The target was a DUF4326 domain-containing protein from an unclassified Yonginvirus, and the sequence used may represent a single domain of it.

Target sequence: MQCKCKKGYKSTWDNLCANCRTPQQQKLHSAKMDEVMEYRITIGNKHHGTKGEYIGRGSPMGNPFVVHGDQDREQAIAGYRNWLTKCIDMQEPTIIAELNRLAYKLIDEKELTLICFCAPKACHGNVIADVLRKVLYDYCNPNI

Its site was a mostly helical surface, and the binder modelled against it was a nanobody.

Starting nanobody: EVQLVESGGGLVQAGGSLRLSCVASGIDLRRTAMAWYRQPPGNERDWVATIWLLFSSSADSVKGRFTVSRDNAKNTLYLQMNSLEPEDTATYYCWDANNKIWGQGTLVTVSS

Structure prediction before any mutation:
């Protein structure tokens, strides 16, 4: 997502681009990135036999937005992001329970594979991965 | 089999404090998303507070007054309630969000 400064893109870690960070913010961002880089999240396609945590329809994290046509993919992902953000803000118990479970699996195993039917095309799995990386960022730095 | 047993409710004067406990069995509380809800007389259950991972969050109406916590060694969830007001009168329930299990509830009555 491009920063308002128009000189870079915001990091998902702190919502700042490199141009907008103070030197202190950049030092903290780099340290947090080093800790989080030990953890891997990948998105696999169920049709490829990849093992992992199912996130498609019928699971708690399934995308409630129906896409009509491939050109609507970006809009459906944006809709999912807004929906998931609202669920987290409201502490929706089904969403929080599933995010908690996925986060602990990632923490324990240092890797997590999310399974959908869309990979390698962009999908709601990319949104879930972004959320889990933010959760992991805070987990690695609990005193903030 | 998952069981949640709340305790610590009772009668307290406005401005007072109580700590509610929820003893869990059949789950690892450390790794479970847990919440407190309350049901005022004649009303629906309202969300109070949630704890998951290292995060806690609470409803605006109790923010700054109520603190959710857990003791993983005792497998016990707590709700520390300070500066109680008569509108906090309710039956308080702990909730296991992963298994969708309610406790039996503990009544808190706040008198003016």
């Amino acid at each position: 997502m491009q920063c308002k400064c128009k000189k870079g893109y915001k990091s998902t870690w702190d919502n700042l681009c490199a141009n907008c960070r103070t030197p202190q913010q950049q030092k903290l961002h780099s340290a947090k990135m080093d800790e989080v880089m030990e953890y891997r999240i990948t998105i696999g396609n169920k049709h490829h036999g990849t093992k992992g945590e199912y996130i498609g329809r019928g699971s708690p994290m399934g995308n409630p937005f129906v896409v009509h046509g491939d050109q609507d993919r970006e809009q459906a992902i944006a809709g999912y992001r807004n929906w998931l953000t609202k669920c987290i803000d409201m502490q929706e118990p089904t969403i929080i329970a599933e995010l908690n479970r996925l986060a602990y699996k990632l923490i324990d195993e240092k890797e997590l594979t999310l399974i959908c039917f869309c990979a390698p095309k962009a999908c709601h799995g990319n949104v879930i991965a972004d959320v889990l990386r933010k959760v992991l960022y805070d987990y690695c730095n609990p005193n903030i | 089999e998952v069981q949640l047993v709340e305790s610590g409710g009772g009668l307290v004067q406005a401005g007072g404090s109580l700590r509610l406990s929820c003893v869990a069995s059949g789950i690892d509380l450390r790794r479970t998303a847990m919440a407190w809800y309350r049901q005022p007389p004649g009303n629906e259950r309202d969300w109070v507070a949630t704890i998951w991972l290292l995060f806690s969050s609470s409803a605006d109406s109790v923010k700054g007054r109520f603190t959710v916590s857990r003791d993983n060694a005792k497998n016990t969830l707590y709700l520390q309630m300070n500066s109680l007001e008569p509108e906090d009168t309710a039956t308080y329930y702990c909730w296991d969000a992963n298994n969708k299990i309610w406790g039996q509830g503990t009544l808190v009555t706040v008198s003016s």

The site included the target's loop residue Gln91, a helical stretch from Pro93 to Asp108, and another bearing Val135, Asp138 and Tyr139. Numbering here is sequential along each chain and follows no antibody scheme. All structures and binding changes were predicted by computer, and none was measured experimentally. Each round mutated the best design so far, called the parent sequence, and was judged against it.

Round 1 made A97F in CDR3, where the binder's Ala97 only grazed the target's Pro93 and Ala97. The mutation was predicted to impair binding and was dropped. Phenylalanine lay against target Gln91, Pro93 and Ile96, and binder Thr50 gained a hydrogen bond to Gln91. However, binder Trp52, Phe55 and Ser57 lost contact with target Ile96, Val135 and Gln91, respectively. The bulky ring may have made room for itself at CDR2's expense.

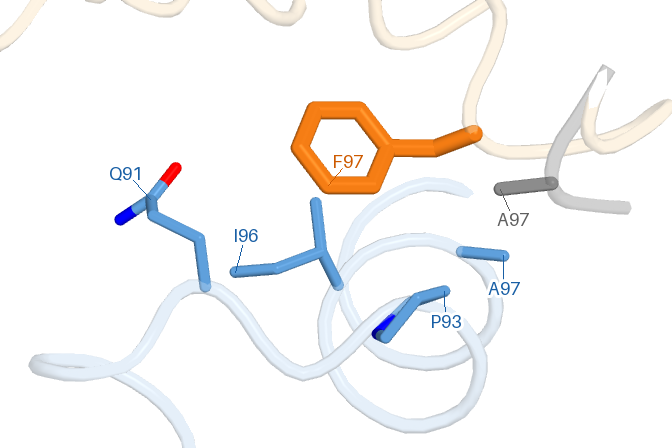
A97F beside target Gln91, Pro93, Ile96 and Ala97, with the old side chain gray, the new one orange and target residues blue. Here and below, any dashes link polar atoms that lie close in one sampled model; the text counts only contacts that most of the models share.

Round 2 tried A33G in CDR1, removing a methyl group that rested on target Asn100. This was expected to hurt badly, so the parent sequence stayed. The variant could not be placed reliably on the target, leaving its contacts unknown. Glycine may have left a gap or loosened the backbone.

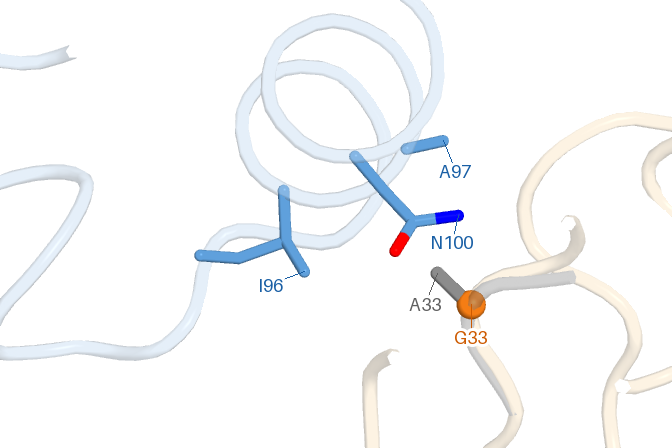
A33G overlaid on the parent's pose, near target Ile96, Ala97 and Asn100.

Round 3 paired R31N with F55N. In CDR1, Arg31 formed a salt bridge with target Asp108, leaned on Tyr104 and hydrogen-bonded through its backbone to Asn100. In CDR2, Phe55 met target Val135 and Asp138. The pair was predicted to be very harmful and was discarded. No dependable complex emerged. Asparagine lacks both arginine's charge and phenylalanine's nonpolar surface, so either loss could have mattered.

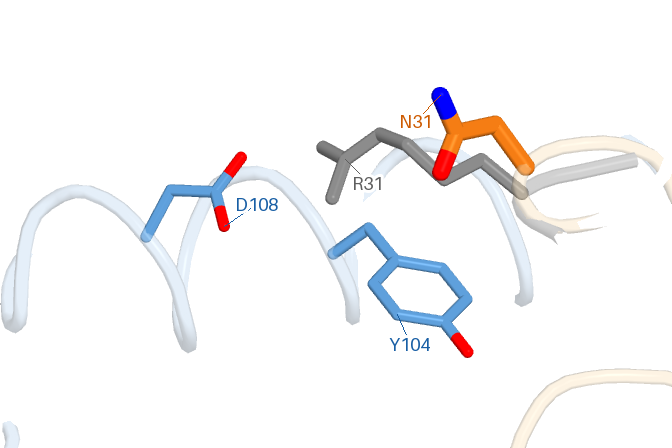
R31N overlaid on the parent's pose, near target Tyr104 and Asp108.

Round 4 combined A33P, F55V and S57F. Binder Ala33 touched target Asn100, Phe55 touched Val135 and Asp138, and Ser57 touched Gln91. The set was predicted to impair binding severely and was not kept. Its placement was uncertain. Proline's rigid backbone, valine's shorter reach and the new ring's bulk were all plausible causes.

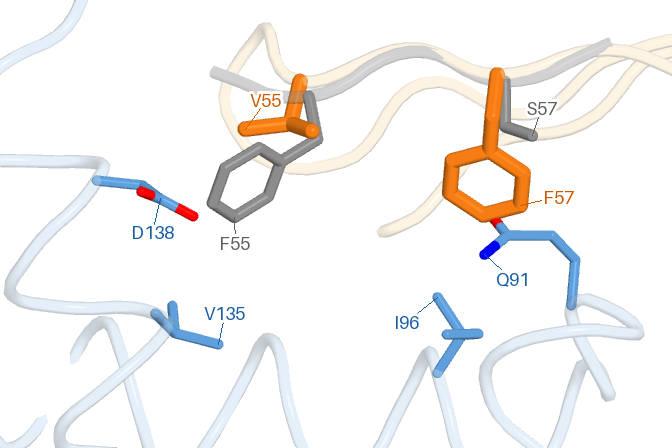
F55V and S57F overlaid on the parent's pose, near target Gln91, Ile96, Val135 and Asp138.

Round 5 made R31Q alone, replacing the arginine that engaged target Asn100, Tyr104 and Asp108. It was expected to hurt greatly and was rejected. No clear binding arrangement remained. Glutamine can form hydrogen bonds but is shorter and neutral, which suggested that arginine's reach and charge mattered.

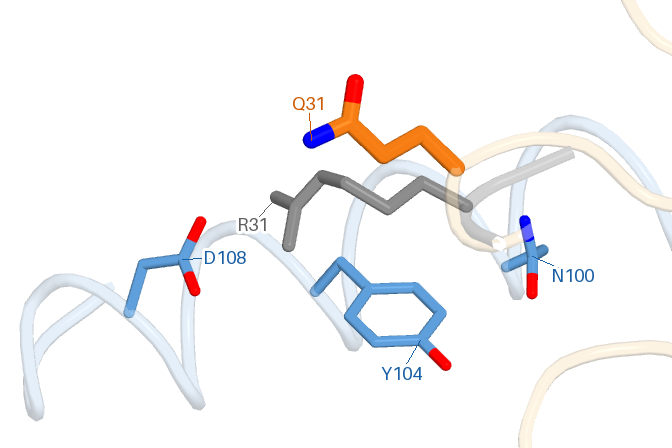
R31Q overlaid on the parent's pose, near target Asn100, Tyr104 and Asp108.

Round 6 brought together T32I, L53K and W95F. Binder Thr32 and Trp95 brushed target Asn100 and Pro93, respectively, while Leu53 sat against target Ala103 and Tyr104. Predicted to be very harmful, the trio was set aside. The complex was too uncertain to interpret. Lysine's charge may have suited leucine's nonpolar surroundings poorly, although its effect was not isolated.

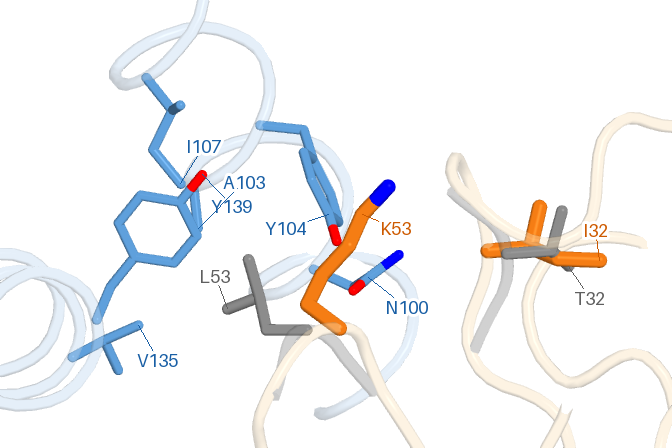
L53K and T32I overlaid on the parent's pose, with target residues including Asn100, Ala103 and Tyr104.

Round 7 tested S57G and A97L. Binder Ser57 rested on target Gln91, and binder Ala97 scarcely reached the target's Pro93 and Ala97. The pair was predicted to improve binding and entered the parent sequence. Leu97 settled against target Pro93 and Ile96, while Gly57 kept only a faint contact with Gln91. Leucine plausibly filled nonpolar space without the disruption seen with phenylalanine, but glycine may also have contributed.

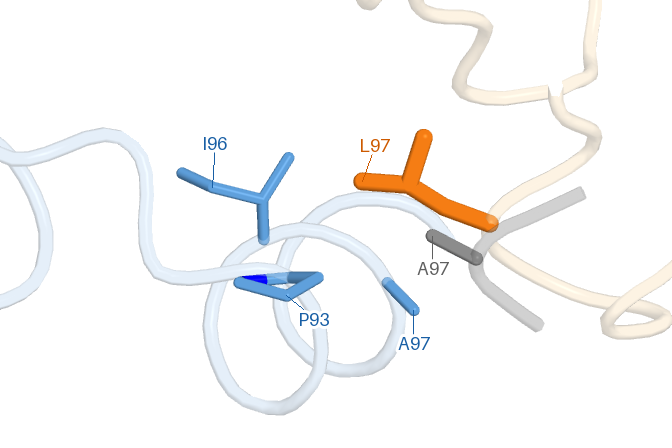
A97L beside target Pro93, Ile96 and Ala97.

Round 8 made L54V in CDR2, where leucine contacted target Pro142. This mutation was expected to help and was carried forward. Valine lay against target Asp138 and Tyr139 instead. Its shorter side chain, branched close to the backbone, probably fitted more snugly against that helix.

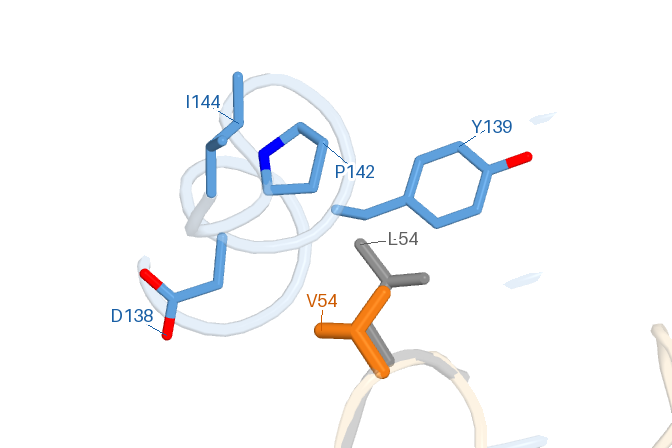
L54V beside target Asp138, Tyr139, Pro142 and Ile144.

Round 9 tried R31M, at the arginine that still contacted target Asn100 and Tyr104 and paired with Asp108. It was predicted to impair binding sharply, and arginine stayed. The variant had no well-defined position on the target. Methionine is long and flexible but uncharged, so this result, like that for glutamine, pointed toward the salt bridge.

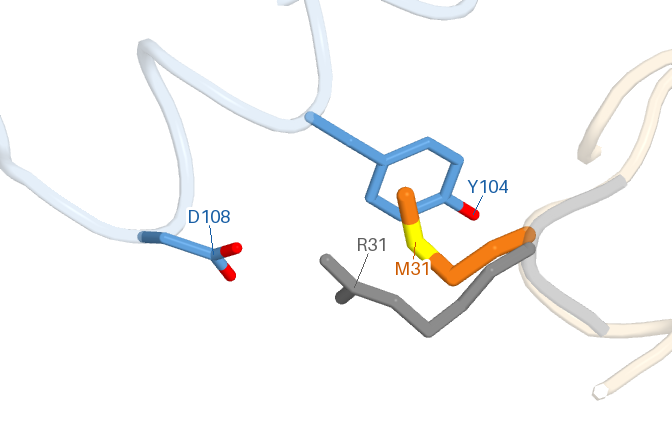
R31M overlaid on the parent's pose, near target Tyr104 and Asp108.

Round 10 joined T32S with A33W. Both old residues touched target Asn100, Thr32 only lightly. The combination was predicted to be highly harmful and was dropped. No new contacts could be trusted. Tryptophan may have been too large for alanine's space, though the serine change accompanied it.

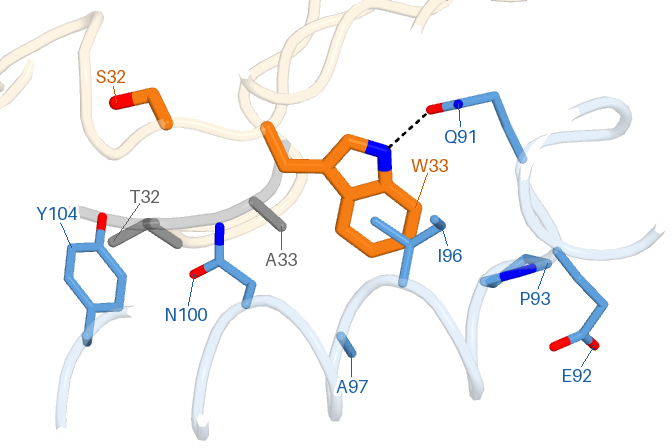
A33W and T32S, with target residues including Ile96, Ala97 and Asn100.

Round 11 made S56T at a CDR2 position with no consistent target contact. It was predicted to be harmless but offered no clear gain, so the parent sequence stood. Threonine also stayed clear of the target, which probably explained the tolerance. Nearby, binder Leu53 gained contacts with target Asn100 and Val135, showing that added contacts need not improve a prediction.

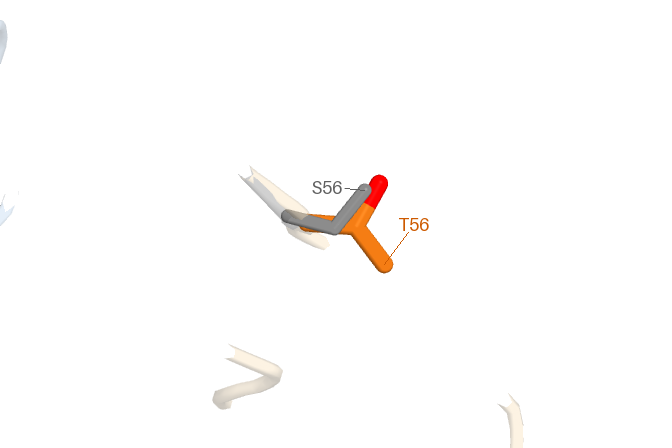
S56T, with no target residue close enough to draw.

Round 12 introduced L97N where leucine lay against target Pro93 and Ile96. This was expected to hurt severely, and leucine was retained. The nanobody no longer had a reliable placement. Asparagine is similar in size but polar, so the patch appeared to need nonpolar character as well as a suitable volume.

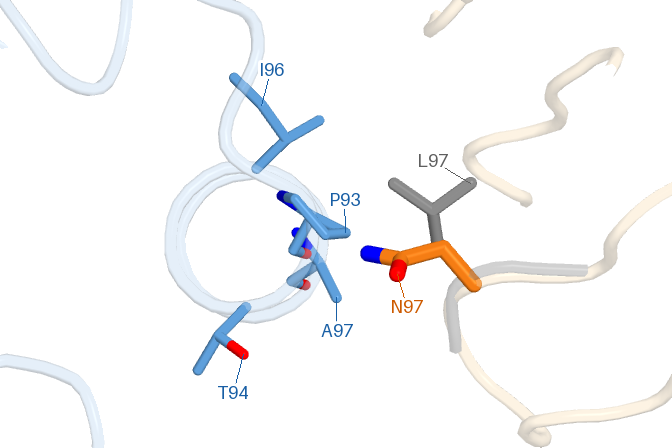
L97N overlaid on the parent's pose, near target Pro93, Thr94, Ile96 and Ala97.

Round 13 combined T32S, T50D and L53R. Binder Thr32 skimmed target Asn100, Thr50 met Gln91, and Leu53 now contacted Ala103, Tyr104 and Tyr139. Together they were predicted to impair binding greatly and were rejected. No credible complex resulted. Burying either new charge without a partner could have been costly, because charged groups must shed water to enter an interface.

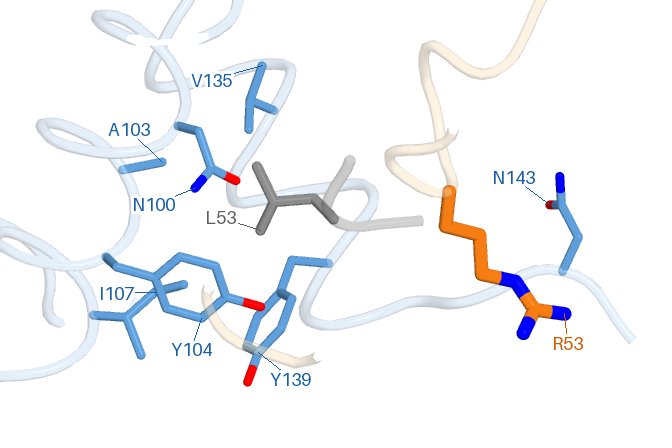
L53R overlaid on the parent's pose, with target residues including Ala103, Tyr104 and Tyr139.

Round 14 made R31Y, L53W and F55V. Binder Arg31 engaged target Asn100, Tyr104 and Asp108, Leu53 met Ala103, Tyr104 and Tyr139, and Phe55 met Val135 and Asp138. The set was predicted to be very harmful and went no further. Its binding geometry was unresolved. Given the earlier single mutations, losing arginine might have sufficed, so little could be inferred about the other two changes.

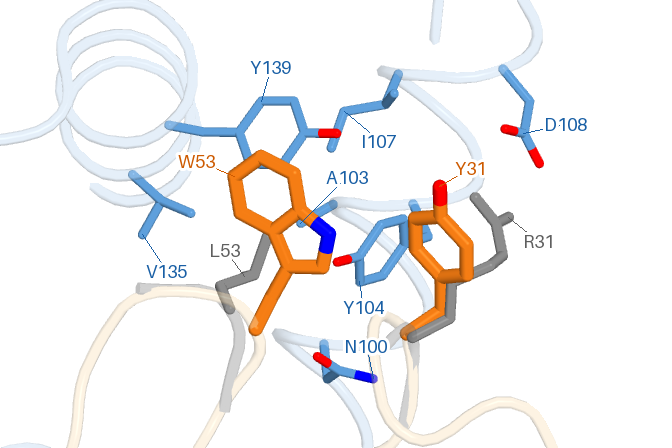
L53W and R31Y overlaid on the parent's pose, with target residues including Tyr104, Asp108 and Tyr139.

Round 15 paired A33P with L97A, altering the alanine against target Asn100 and the leucine against target Pro93 and Ile96. Expected to hurt badly, the pair was discarded. The modelled complex was unreliable. Proline may have distorted CDR1, while the return to alanine probably gave up nonpolar contact in CDR3.

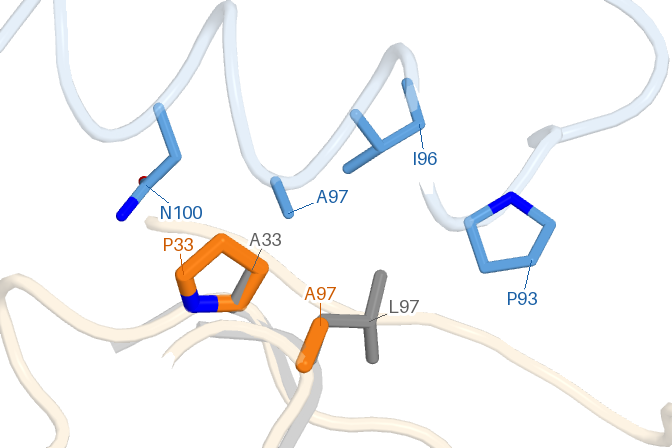
L97A and A33P overlaid on the parent's pose, near target Pro93, Ile96, Ala97 and Asn100.

Round 16 tried S56T with K100R. Neither binder Ser56 nor Lys100, in CDR3, touched the target consistently. The mutations were predicted to leave binding about the same and were not adopted. The new residues made no lasting contact either, consistent with conservative changes outside the interface.

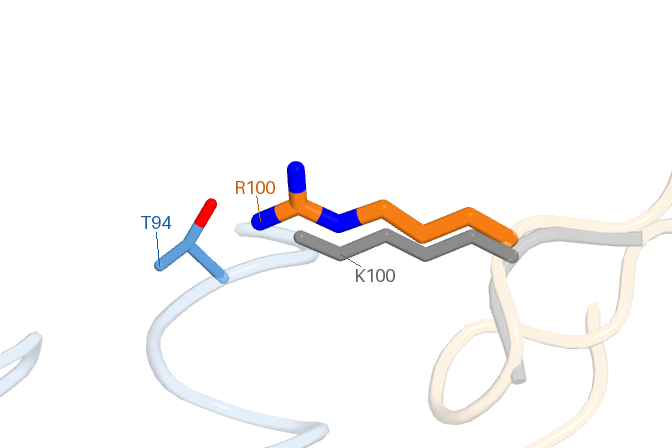
K100R near target Thr94.

Round 17 made L53V, shortening the side chain that met target Ala103, Tyr104 and Tyr139. It was expected neither to help nor to hurt, and leucine stayed. Valine kept both tyrosine contacts and exchanged Ala103 for target Asn100 and Val135. This patch apparently accepted either branched, nonpolar residue.

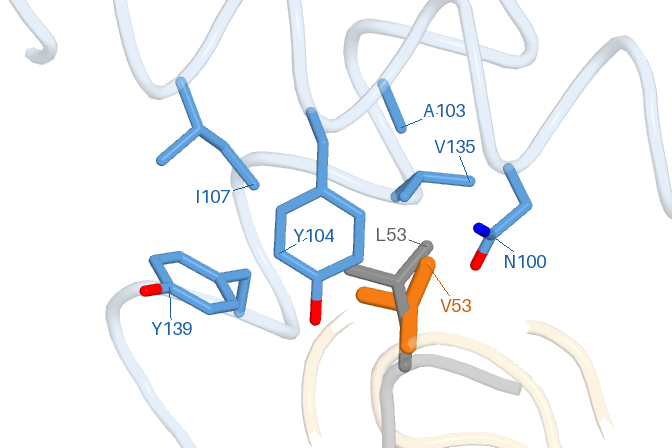
L53V among target Asn100, Ala103, Tyr104, Ile107, Val135 and Tyr139.

Round 18 combined R30E, T32S and S56T. The backbone of binder Arg30, in CDR1, hydrogen-bonded to target Tyr104, Thr32 grazed target Asn100, and Ser56 had no regular partner. The trio was predicted to improve binding and was kept. Glu30 preserved the backbone bond, Ser32 still grazed Asn100, and Thr56 stayed clear, so the contacts did not explain the gain. Since S56T alone had been neutral, the benefit probably involved R30E, T32S or the combination.

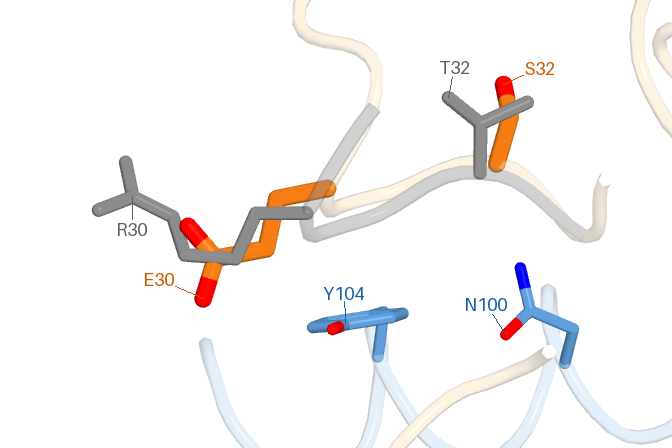
R30E and T32S beside target Asn100 and Tyr104.

That variant was the best overall. It carried R30E, T32S, L54V, S56T, S57G and A97L, had a confidently modelled interface, and was predicted to bind far better than the starting nanobody.

Final nanobody: EVQLVESGGGLVQAGGSLRLSCVASGIDLERSAMAWYRQPPGNERDWVATIWLVFTGSADSVKGRFTVSRDNAKNTLYLQMNSLEPEDTATYYCWDLNNKIWGQGTLVTVSS

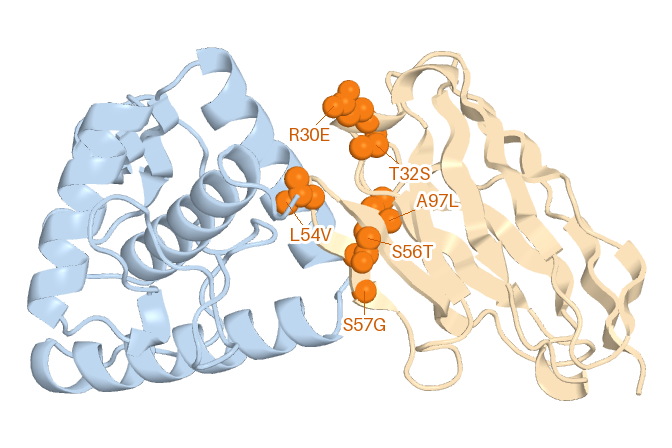
The whole final complex, with the target pale blue, the binder pale orange and side chains that differ from the start as orange spheres.

For this target, the predictions favored arginine at binder position 31, lying along target Tyr104 and pairing with Asp108, and alanine at 33, against target Asn100. They also favored moderately sized nonpolar side chains: leucine at 97 against target Pro93 and Ile96, leucine or valine at 53 against Tyr104 and Tyr139, and valine at 54 against Asp138 and Tyr139.

The rest of the modelled interface included binder Trp47 on target Gln91, Trp52 across Gln91, Ile96, Leu99, Asn100 and Val135, and Asn98 hydrogen-bonding to the target's Ala97 backbone and Asn100. None of these binder residues was mutated, and Phe55, against target Val135 and Asp138, was never changed alone, so their requirements remained uncertain. Binder positions 30, 32, 56, 57 and 100 each tolerated a substitution. The predictions argued against replacing Arg31, putting glycine at 33, or putting a polar residue or bulky ring at 97. Less directly, from combined mutations, they disfavored proline or tryptophan at 33 and new charges at 50 or 53.